# Tuning a helical minibinder against phosphoserine phosphatase 1

The starting design was a 63-residue helical minibinder that laid its third helix against phosphoserine phosphatase 1 from Aneurinibacillus. Nothing here was made or tested: structures and outcomes alike were computed.

Target sequence: MKWIWMRHGETKENRERRYLGHYDAPLSASGRQQVEEAAALLGSEQITRVYTSDLLRCVETAAIMTAARQVVPVKIRELRELDFGHWDCNTYEEIMNDDPERAKSWYNNPYTTAPPGGETLSMLGDRVDRFLRTLSLDMQTDETALLVSHGGPIRWFQAAWMTDKIEPFWQMLGVAPAGFFAVRYNGDRWSR

Starting binder: MSFDAEKYAEELLELIKKYGGKVTIDEMVEALAKELGIDFTEEQKEILRDEAVEKMSDMIIKD

Here is the predicted structure of the unmutated complex.
């Protein structure tokens, strides 16, 4: 079985260097164009299932990716970005001006510290893992799923699912807006 | 000899990339100090943490 991970297209808030968690930002015009180009690049892929974060930027990305296909995207809350809580839509400068010690504490250990009103990286990992375990048991070996999500869940997958042990989250490269990569299950591990 | 904040913050960032999530930034500052044989002051450690956190924020925001 094959999974294609895809990050949503660019938003205005991405260009403004704002943290985006559960704030429901739409794609920008350039973000839509990025996704249209990705759709063309993936045009020959036989995608049998599409799962998307239920946040608007991912829903819009999935809609573009499926406009010429016979598959309907399924919205999955577990594929949402990290809940940044009160940091949502703020810049780095804004959060450091407001509560620098909380921000430093989060970067020091994001697995056990949450943004105020948000979630820890461990909580994100748990919900992503629950969905992916269910999906892996439900898919046939000849199927290809498109997973439309965000930087956090993608880095989590790279860190926790593509190796023998959980690798450091900060070591993972992620993907650019509308970027994608494919992985296959070989009976033991997910690899590119 | 001198406290080159930029150089040491880049070295700290590489440790964070390699060990972050398993080991805290505070622990990695202590490990860097031990490796280099430098007894950083508390003010110098704060500067290194601040520089590293800003570099990490660029990784998250660009992502």
């Amino acid at each position: 079985m094959k999974w294609i991970w895809m990050r949503h297209g660019e938003t205005k808030e991405n260009r403004e260097r704002r943290y985006l968690g559960h704030y429901d930002a739409p794609l920008s015009a350039s973000g839509r164009q990025q996704v249209e180009e990705a759709a063309a690049l993936l045009g020959s892929e036989q995608i049998t299932r599409v799962y998307t974060s239920d946040l608007l930027r991912c829903v819009e990305t999935a809609a573009i990716m499926t406009a010429a296909r016979q598959v309907v995207p399924v919205k999955i809350r577990e594929l949402r970005e990290l809940d940044f809580g009160h940091w949502d839509c703020n810049t780095y400068e804004e959060i450091m001006n407001d509560d620098p010690e909380r921000a430093k504490s989060w970067y020091n250990n994001p697995y056990t510290t949450a943004p105020p009103g948000g979630e820890t990286l461990s909580m994100l990992g748990d919900r992503v893992d629950r969905f992916l375990r269910t999906l892996s048991l439900d898919m046939q070996t000849d199927e290809t799923a498109l997973l439309v999500s965000h930087g956090g869940p993608i880095r989590w997958f790279q860190a926790a699912w593509m190796t023998d042990k959980i690798e450091p989250f900060w070591q993972m490269l992620g993907v650019a807006p509308a970027g994608f990569f494919a992985v296959r299950y070989n009976g033991d591990r997910w690899s590119r | 000899m001198s406290f080159d904040a930029e150089k040491y913050a880049e070295e700290l960032l590489e440790l964070i990339k390699k060990y972050g999530g398993k080991v805290t930034i505070d622990e990695m500052v202590e490990a860097l100090a031990k490796e280099l044989g430098i007894d950083f002051t508390e003010e110098q450690k704060e500067i290194l943490r601040d520089e590293a956190v800003e570099k990490m924020s660029d990784m998250i925001i660009k992502d």

Along that helix, Val53, Met56 and Ser57 met the target's Tyr107, Ile60 and Ile61 lay against its Tyr19, and Glu46 and Asp50 formed salt bridges with its Lys104. From the other helices, Ile16 reached target Trp170 and Ile25 met target Asn108. Each candidate below mutated the working design, the best binder up to that point.

## Candidate 1

Aspartate 50 to phenylalanine came with serine 57 to phenylalanine. Asp50 had paired with target Lys104, and Ser57 had nestled against target Tyr92 and Tyr107. Owing to these mutations, the predicted complex weakened, and both were dropped. No reliable binding arrangement emerged; lost charge pairing or crowding could have been responsible.

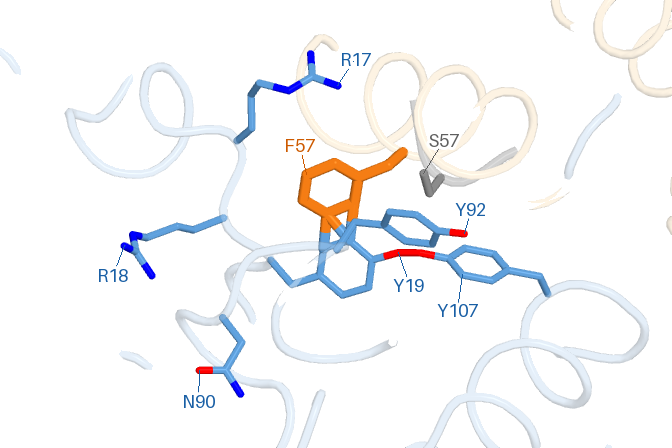
Serine 57 to phenylalanine near target Tyr19, Tyr92 and Tyr107, with the old side chain gray, the new one orange and target residues blue. Each close-up shows one of several predicted models, with close polar atoms joined by dashes; the text counts only contacts that most of the models share.

## Candidate 2

This candidate combined aspartate 50 to glutamate, glutamate 54 to glutamine and lysine 62 to methionine. The old residues had, respectively, paired with the target's Lys104, rested on its Tyr92 and grazed its Arg7. When these mutations were made, predicted binding stayed about level, and none was kept. Glu50 and Gln54 preserved the old contacts, while Met62 reached target Phe84, Trp106 and Phe169. Binder Ile16 and Ile61 lost their packing, perhaps cancelling any benefit.

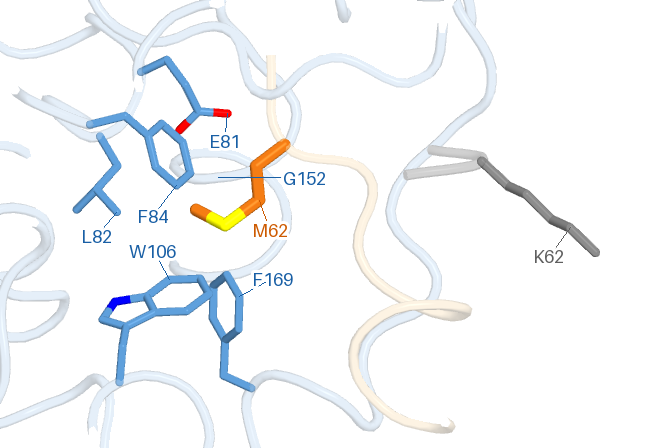
Lysine 62 to methionine near target Phe84, Trp106 and Phe169, with the old binder laid onto the new pose.

## Candidate 3

Glutamate 54 to lysine accompanied isoleucine 60 to leucine and aspartate 63 to glutamine. Glu54 had touched the target's Tyr92, Ile60 its Tyr19 and Trp170, and Asp63 its Arg7 and Arg155. The variant looked like a better binder in the prediction and became the working design. Lys54 stayed on Tyr92, Gln63 gave up the Arg155 salt bridge, and Leu60 added target Phe84, Trp106 and Tyr107. Leucine may have fitted this aromatic pocket better, though its contribution was not isolated.

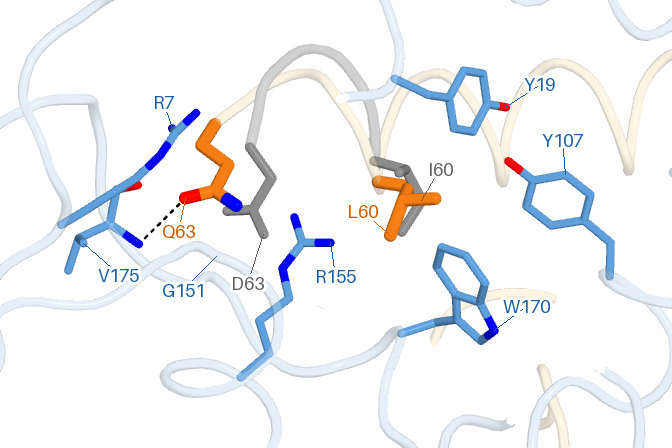
Isoleucine 60 to leucine and aspartate 63 to glutamine, with target Arg7, Tyr19, Tyr107, Arg155 and Trp170.

## Candidate 4

Serine 57 to isoleucine replaced a residue that sat against the target's Tyr92 and Tyr107 and now hydrogen-bonded to its Tyr19. Computed binding was far weaker, so serine stayed. The binder had no dependable placement, suggesting that a branched side chain was too bulky among these tyrosines.

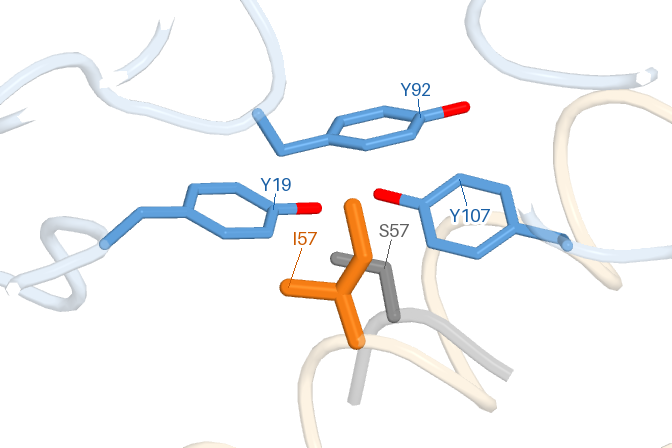
Serine 57 to isoleucine among target Tyr19, Tyr92 and Tyr107.

## Candidate 5

Isoleucine 61 to leucine altered a contact with target Arg17 and Tyr19 near the end of the third helix. With leucine in place, the modelled target was engaged better, and the mutation was carried forward. Its partners were unchanged and binder Ser57 lost its hydrogen bond, so the contacts did not explain the gain. Leucine's greater preference for helices may have helped.

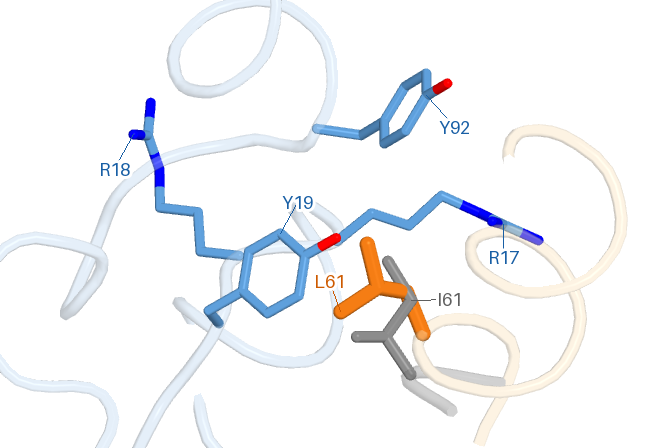
Isoleucine 61 to leucine beside target Arg17 and Tyr19.

## Candidate 6

Arginine 49 to phenylalanine changed a third-helix residue with no lasting target contact. The predicted outcome was a gain over the working design, which took on the mutation. Phe49 lay against target Lys104 and Asn108. The ring probably covered the hydrocarbon stem of the lysine, while removing a positive charge from its vicinity.

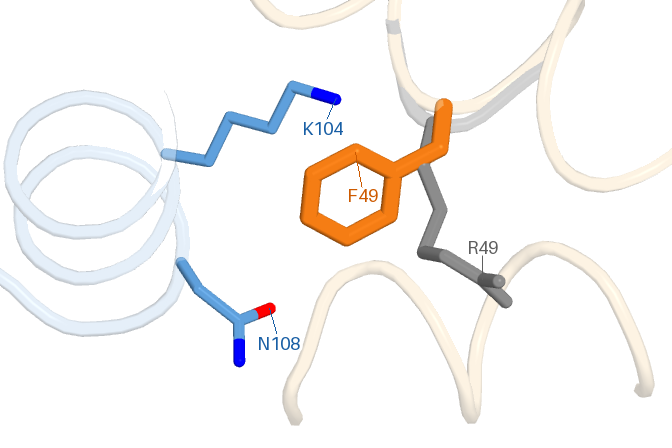
Arginine 49 to phenylalanine beside target Lys104 and Asn108.

## Candidate 7

Glycine 21 to threonine, aspartate 26 to arginine and serine 57 to asparagine came together. Gly21, in a loop, had brushed the target's Asn109 and Tyr111, Asp26 had skimmed its Asn108, and Ser57 had rested on its Tyr92 and Tyr107. The modelled complex held about as before, and the set was left behind. Thr21 reached target Tyr111 and Phe169, Arg26 engaged Asn108, and Asn57 hydrogen-bonded to target Tyr19 and Tyr107. Gains and costs may have offset one another.

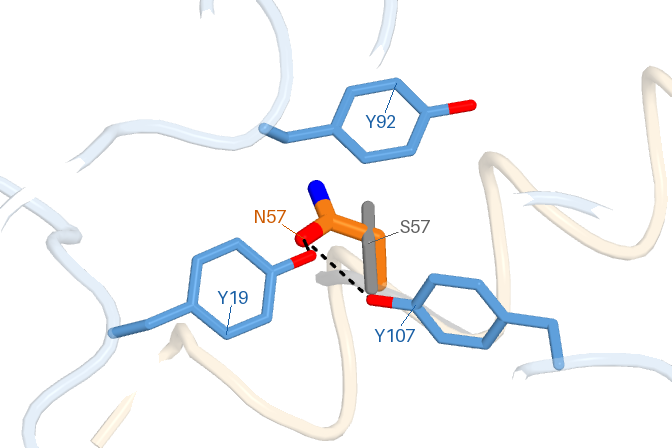
Serine 57 to asparagine among target Tyr19, Tyr92 and Tyr107.

## Candidate 8

Isoleucine 25 to leucine, at the second helix's contact with target Asn108, was paired with serine 57 to asparagine, against target Tyr92 and Tyr107. When both were made, predicted binding went down, and neither was retained. Leu25 still held Asn108, and Asn57 again hydrogen-bonded to the target's tyrosines. These contacts gave no clear reason for the decline.

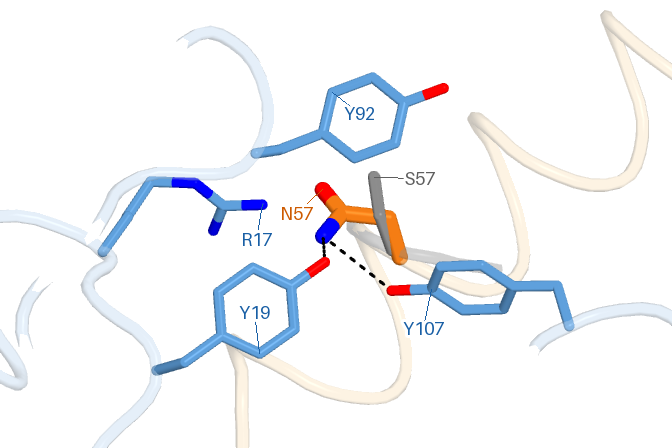
Serine 57 to asparagine with target Arg17, Tyr19, Tyr92 and Tyr107.

## Candidate 9

Glycine 20 to tryptophan joined valine 53 to isoleucine and leucine 61 to serine. Gly20 had lightly touched the target's Pro168 and Trp170, Val53 had sat on its Tyr92 and Tyr107, and Leu61 on its Arg17 and Tyr19. The variant looked like a far worse binder in the model and was discarded. Trp20 reached target Pro110, Phe169 and Trp170, but Ile53 traded Tyr92 for target Met96, and Ser61 lost Tyr19. The new ring apparently could not make up for disturbed tyrosine packing.

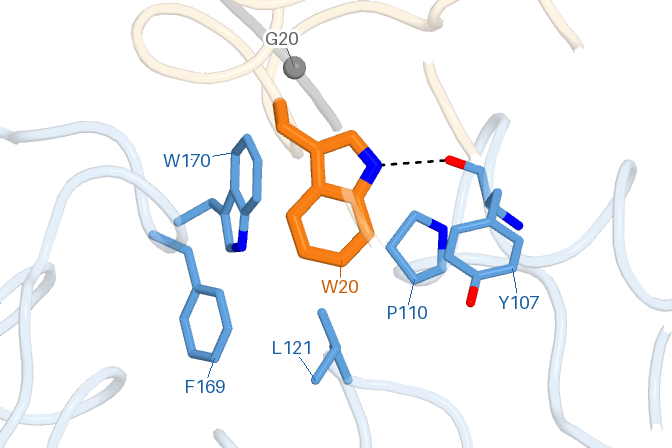
Glycine 20 to tryptophan near target Tyr107, Pro110, Phe169 and Trp170.

## Candidate 10

Serine 57 to asparagine was now tried alone, at the contact with target Tyr92 and Tyr107. Computed binding was far weaker, and serine remained. Asn57 hydrogen-bonded to target Tyr19 and Tyr107 but lost serine's packing, while binder Ile25 and Phe49 stopped packing against target Asn108. The larger amide probably fitted poorly, a cost that the accompanying mutations in candidates 7 and 8 may have softened.

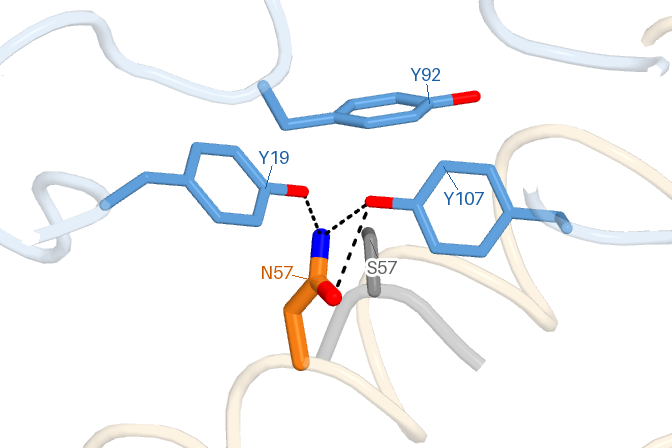
Serine 57 to asparagine beside target Tyr19, Tyr92 and Tyr107.

## Candidate 11

Valine 53 to alanine trimmed a side chain lying on target Tyr92 and Tyr107. With alanine in place, the target was predicted to be engaged less well, so valine stayed. Ala53 touched both rings but presumably covered less of them, and binder Leu60 lost target Phe84 and Tyr107.

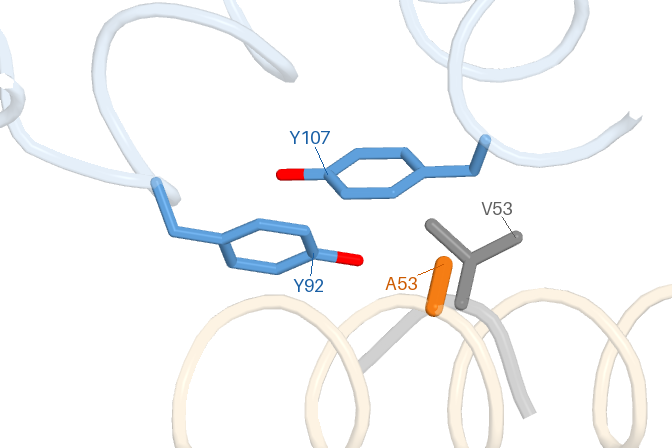
Valine 53 to alanine against target Tyr92 and Tyr107.

## Candidate 12

Lysine 18 to glutamate, glycine 21 to alanine and leucine 61 to alanine were combined. Lys18 had grazed the target's Pro168 and Gly21 its Asn109 and Tyr111, while Leu61 had covered its Arg17 and Tyr19. The predicted outcome was a large loss, and the working design stood. Glu18 made little contact, and Ala21 met target Tyr111, Ile166 and Glu167. Both Ala61 and binder Leu60 left Tyr19, a plausible cause, though no single mutation could be blamed.

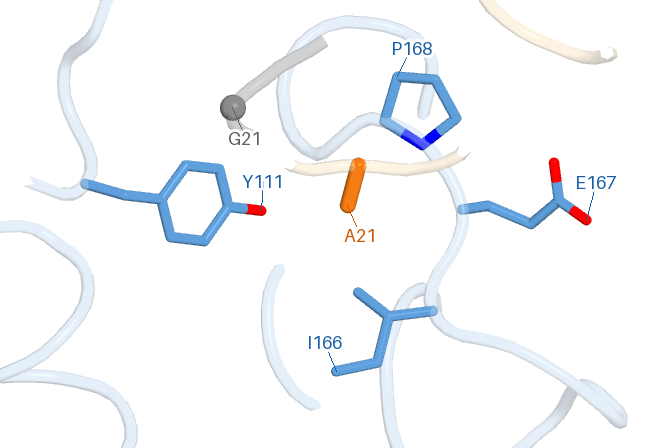
Glycine 21 to alanine near target Tyr111, Ile166 and Glu167, with the old binder laid onto the new pose.

## Candidate 13

Valine 23 to alanine changed a loop residue with no steady target partner, and leucine 61 to asparagine changed the contact with target Arg17 and Tyr19. Owing to this pair, the modelled complex weakened sharply, and both were dropped. Ala23 remained unengaged, and Asn61 kept leucine's partners. A polar amide probably suited that surface poorly, although shortening Val23 could also have loosened the binder's fold.

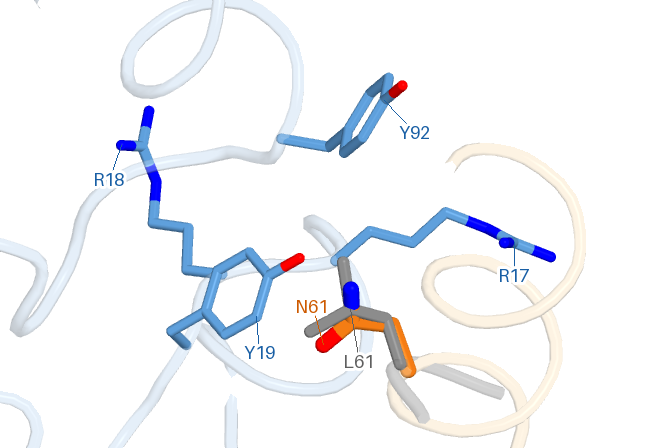
Leucine 61 to asparagine beside target Arg17 and Tyr19.

## Candidate 14

Serine 2 to aspartate, at a position lacking stable target contact, came with aspartate 26 to arginine, where the old residue had only brushed target Asn108. When these were made, predicted binding went up, and both entered the working design. Asp2 stayed clear of the target, while the backbones of binder Arg26 and Ile25 gained hydrogen bonds to Asn108. The second helix may have seated better, though neither mutation was tried alone.

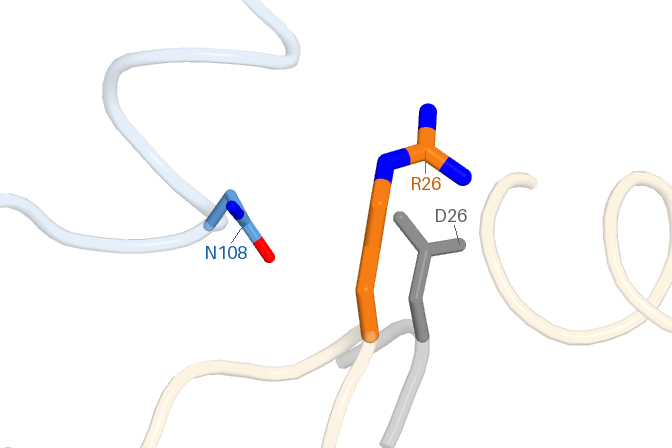
Aspartate 26 to arginine beside target Asn108.

## Candidate 15

Glycine 20 to serine added a side chain where the loop passed lightly over target Pro168 and Phe169. The variant looked like a worse binder in the prediction, so glycine stayed. Ser20 made only glancing contacts, binder Thr24 lost target Asn109, and Ile25 lost target Tyr107 and a hydrogen bond to Asn108. The loop may have relied on glycine's backbone freedom.

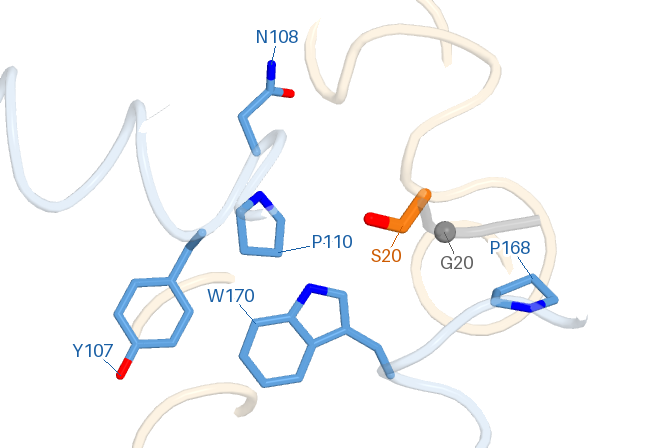
Glycine 20 to serine near target Pro110, Pro168 and Trp170.

## The final design and the target's preferences

Candidate 14 was the best overall, with a confidently modelled interface and far better predicted binding than the start. It carried the mutations to Asp2, Arg26, Phe49, Lys54, Leu60, Leu61 and Gln63.

Final binder: MDFDAEKYAEELLELIKKYGGKVTIREMVEALAKELGIDFTEEQKEILFDEAVKKMSDMLLKQ

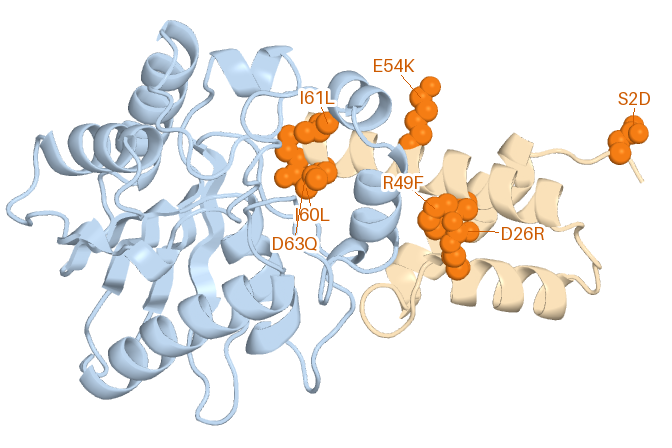
The final complex, with the target pale blue, the binder pale orange and side chains that differ from the start as orange spheres.

The predictions favored a helix closely fitted to the target's aromatic surface: valine at binder position 53 and a small serine at 57 against target Tyr92 and Tyr107, with leucines at 60 and 61 over target Tyr19. Binder Ile16, Met56 and Leu60 covered target Trp170. Target Lys104 was met by phenylalanine at 49 and acidic residues at 46 and 50, and target Asn108 by the binder backbone at 25 and 26.

The predictions argued against enlarging Ser57, shrinking Val53 or replacing Gly20, and every candidate with a small or polar residue at 61 fared far worse. Extra hydrogen bonds did not reliably compensate for disturbed packing against the target's tyrosines.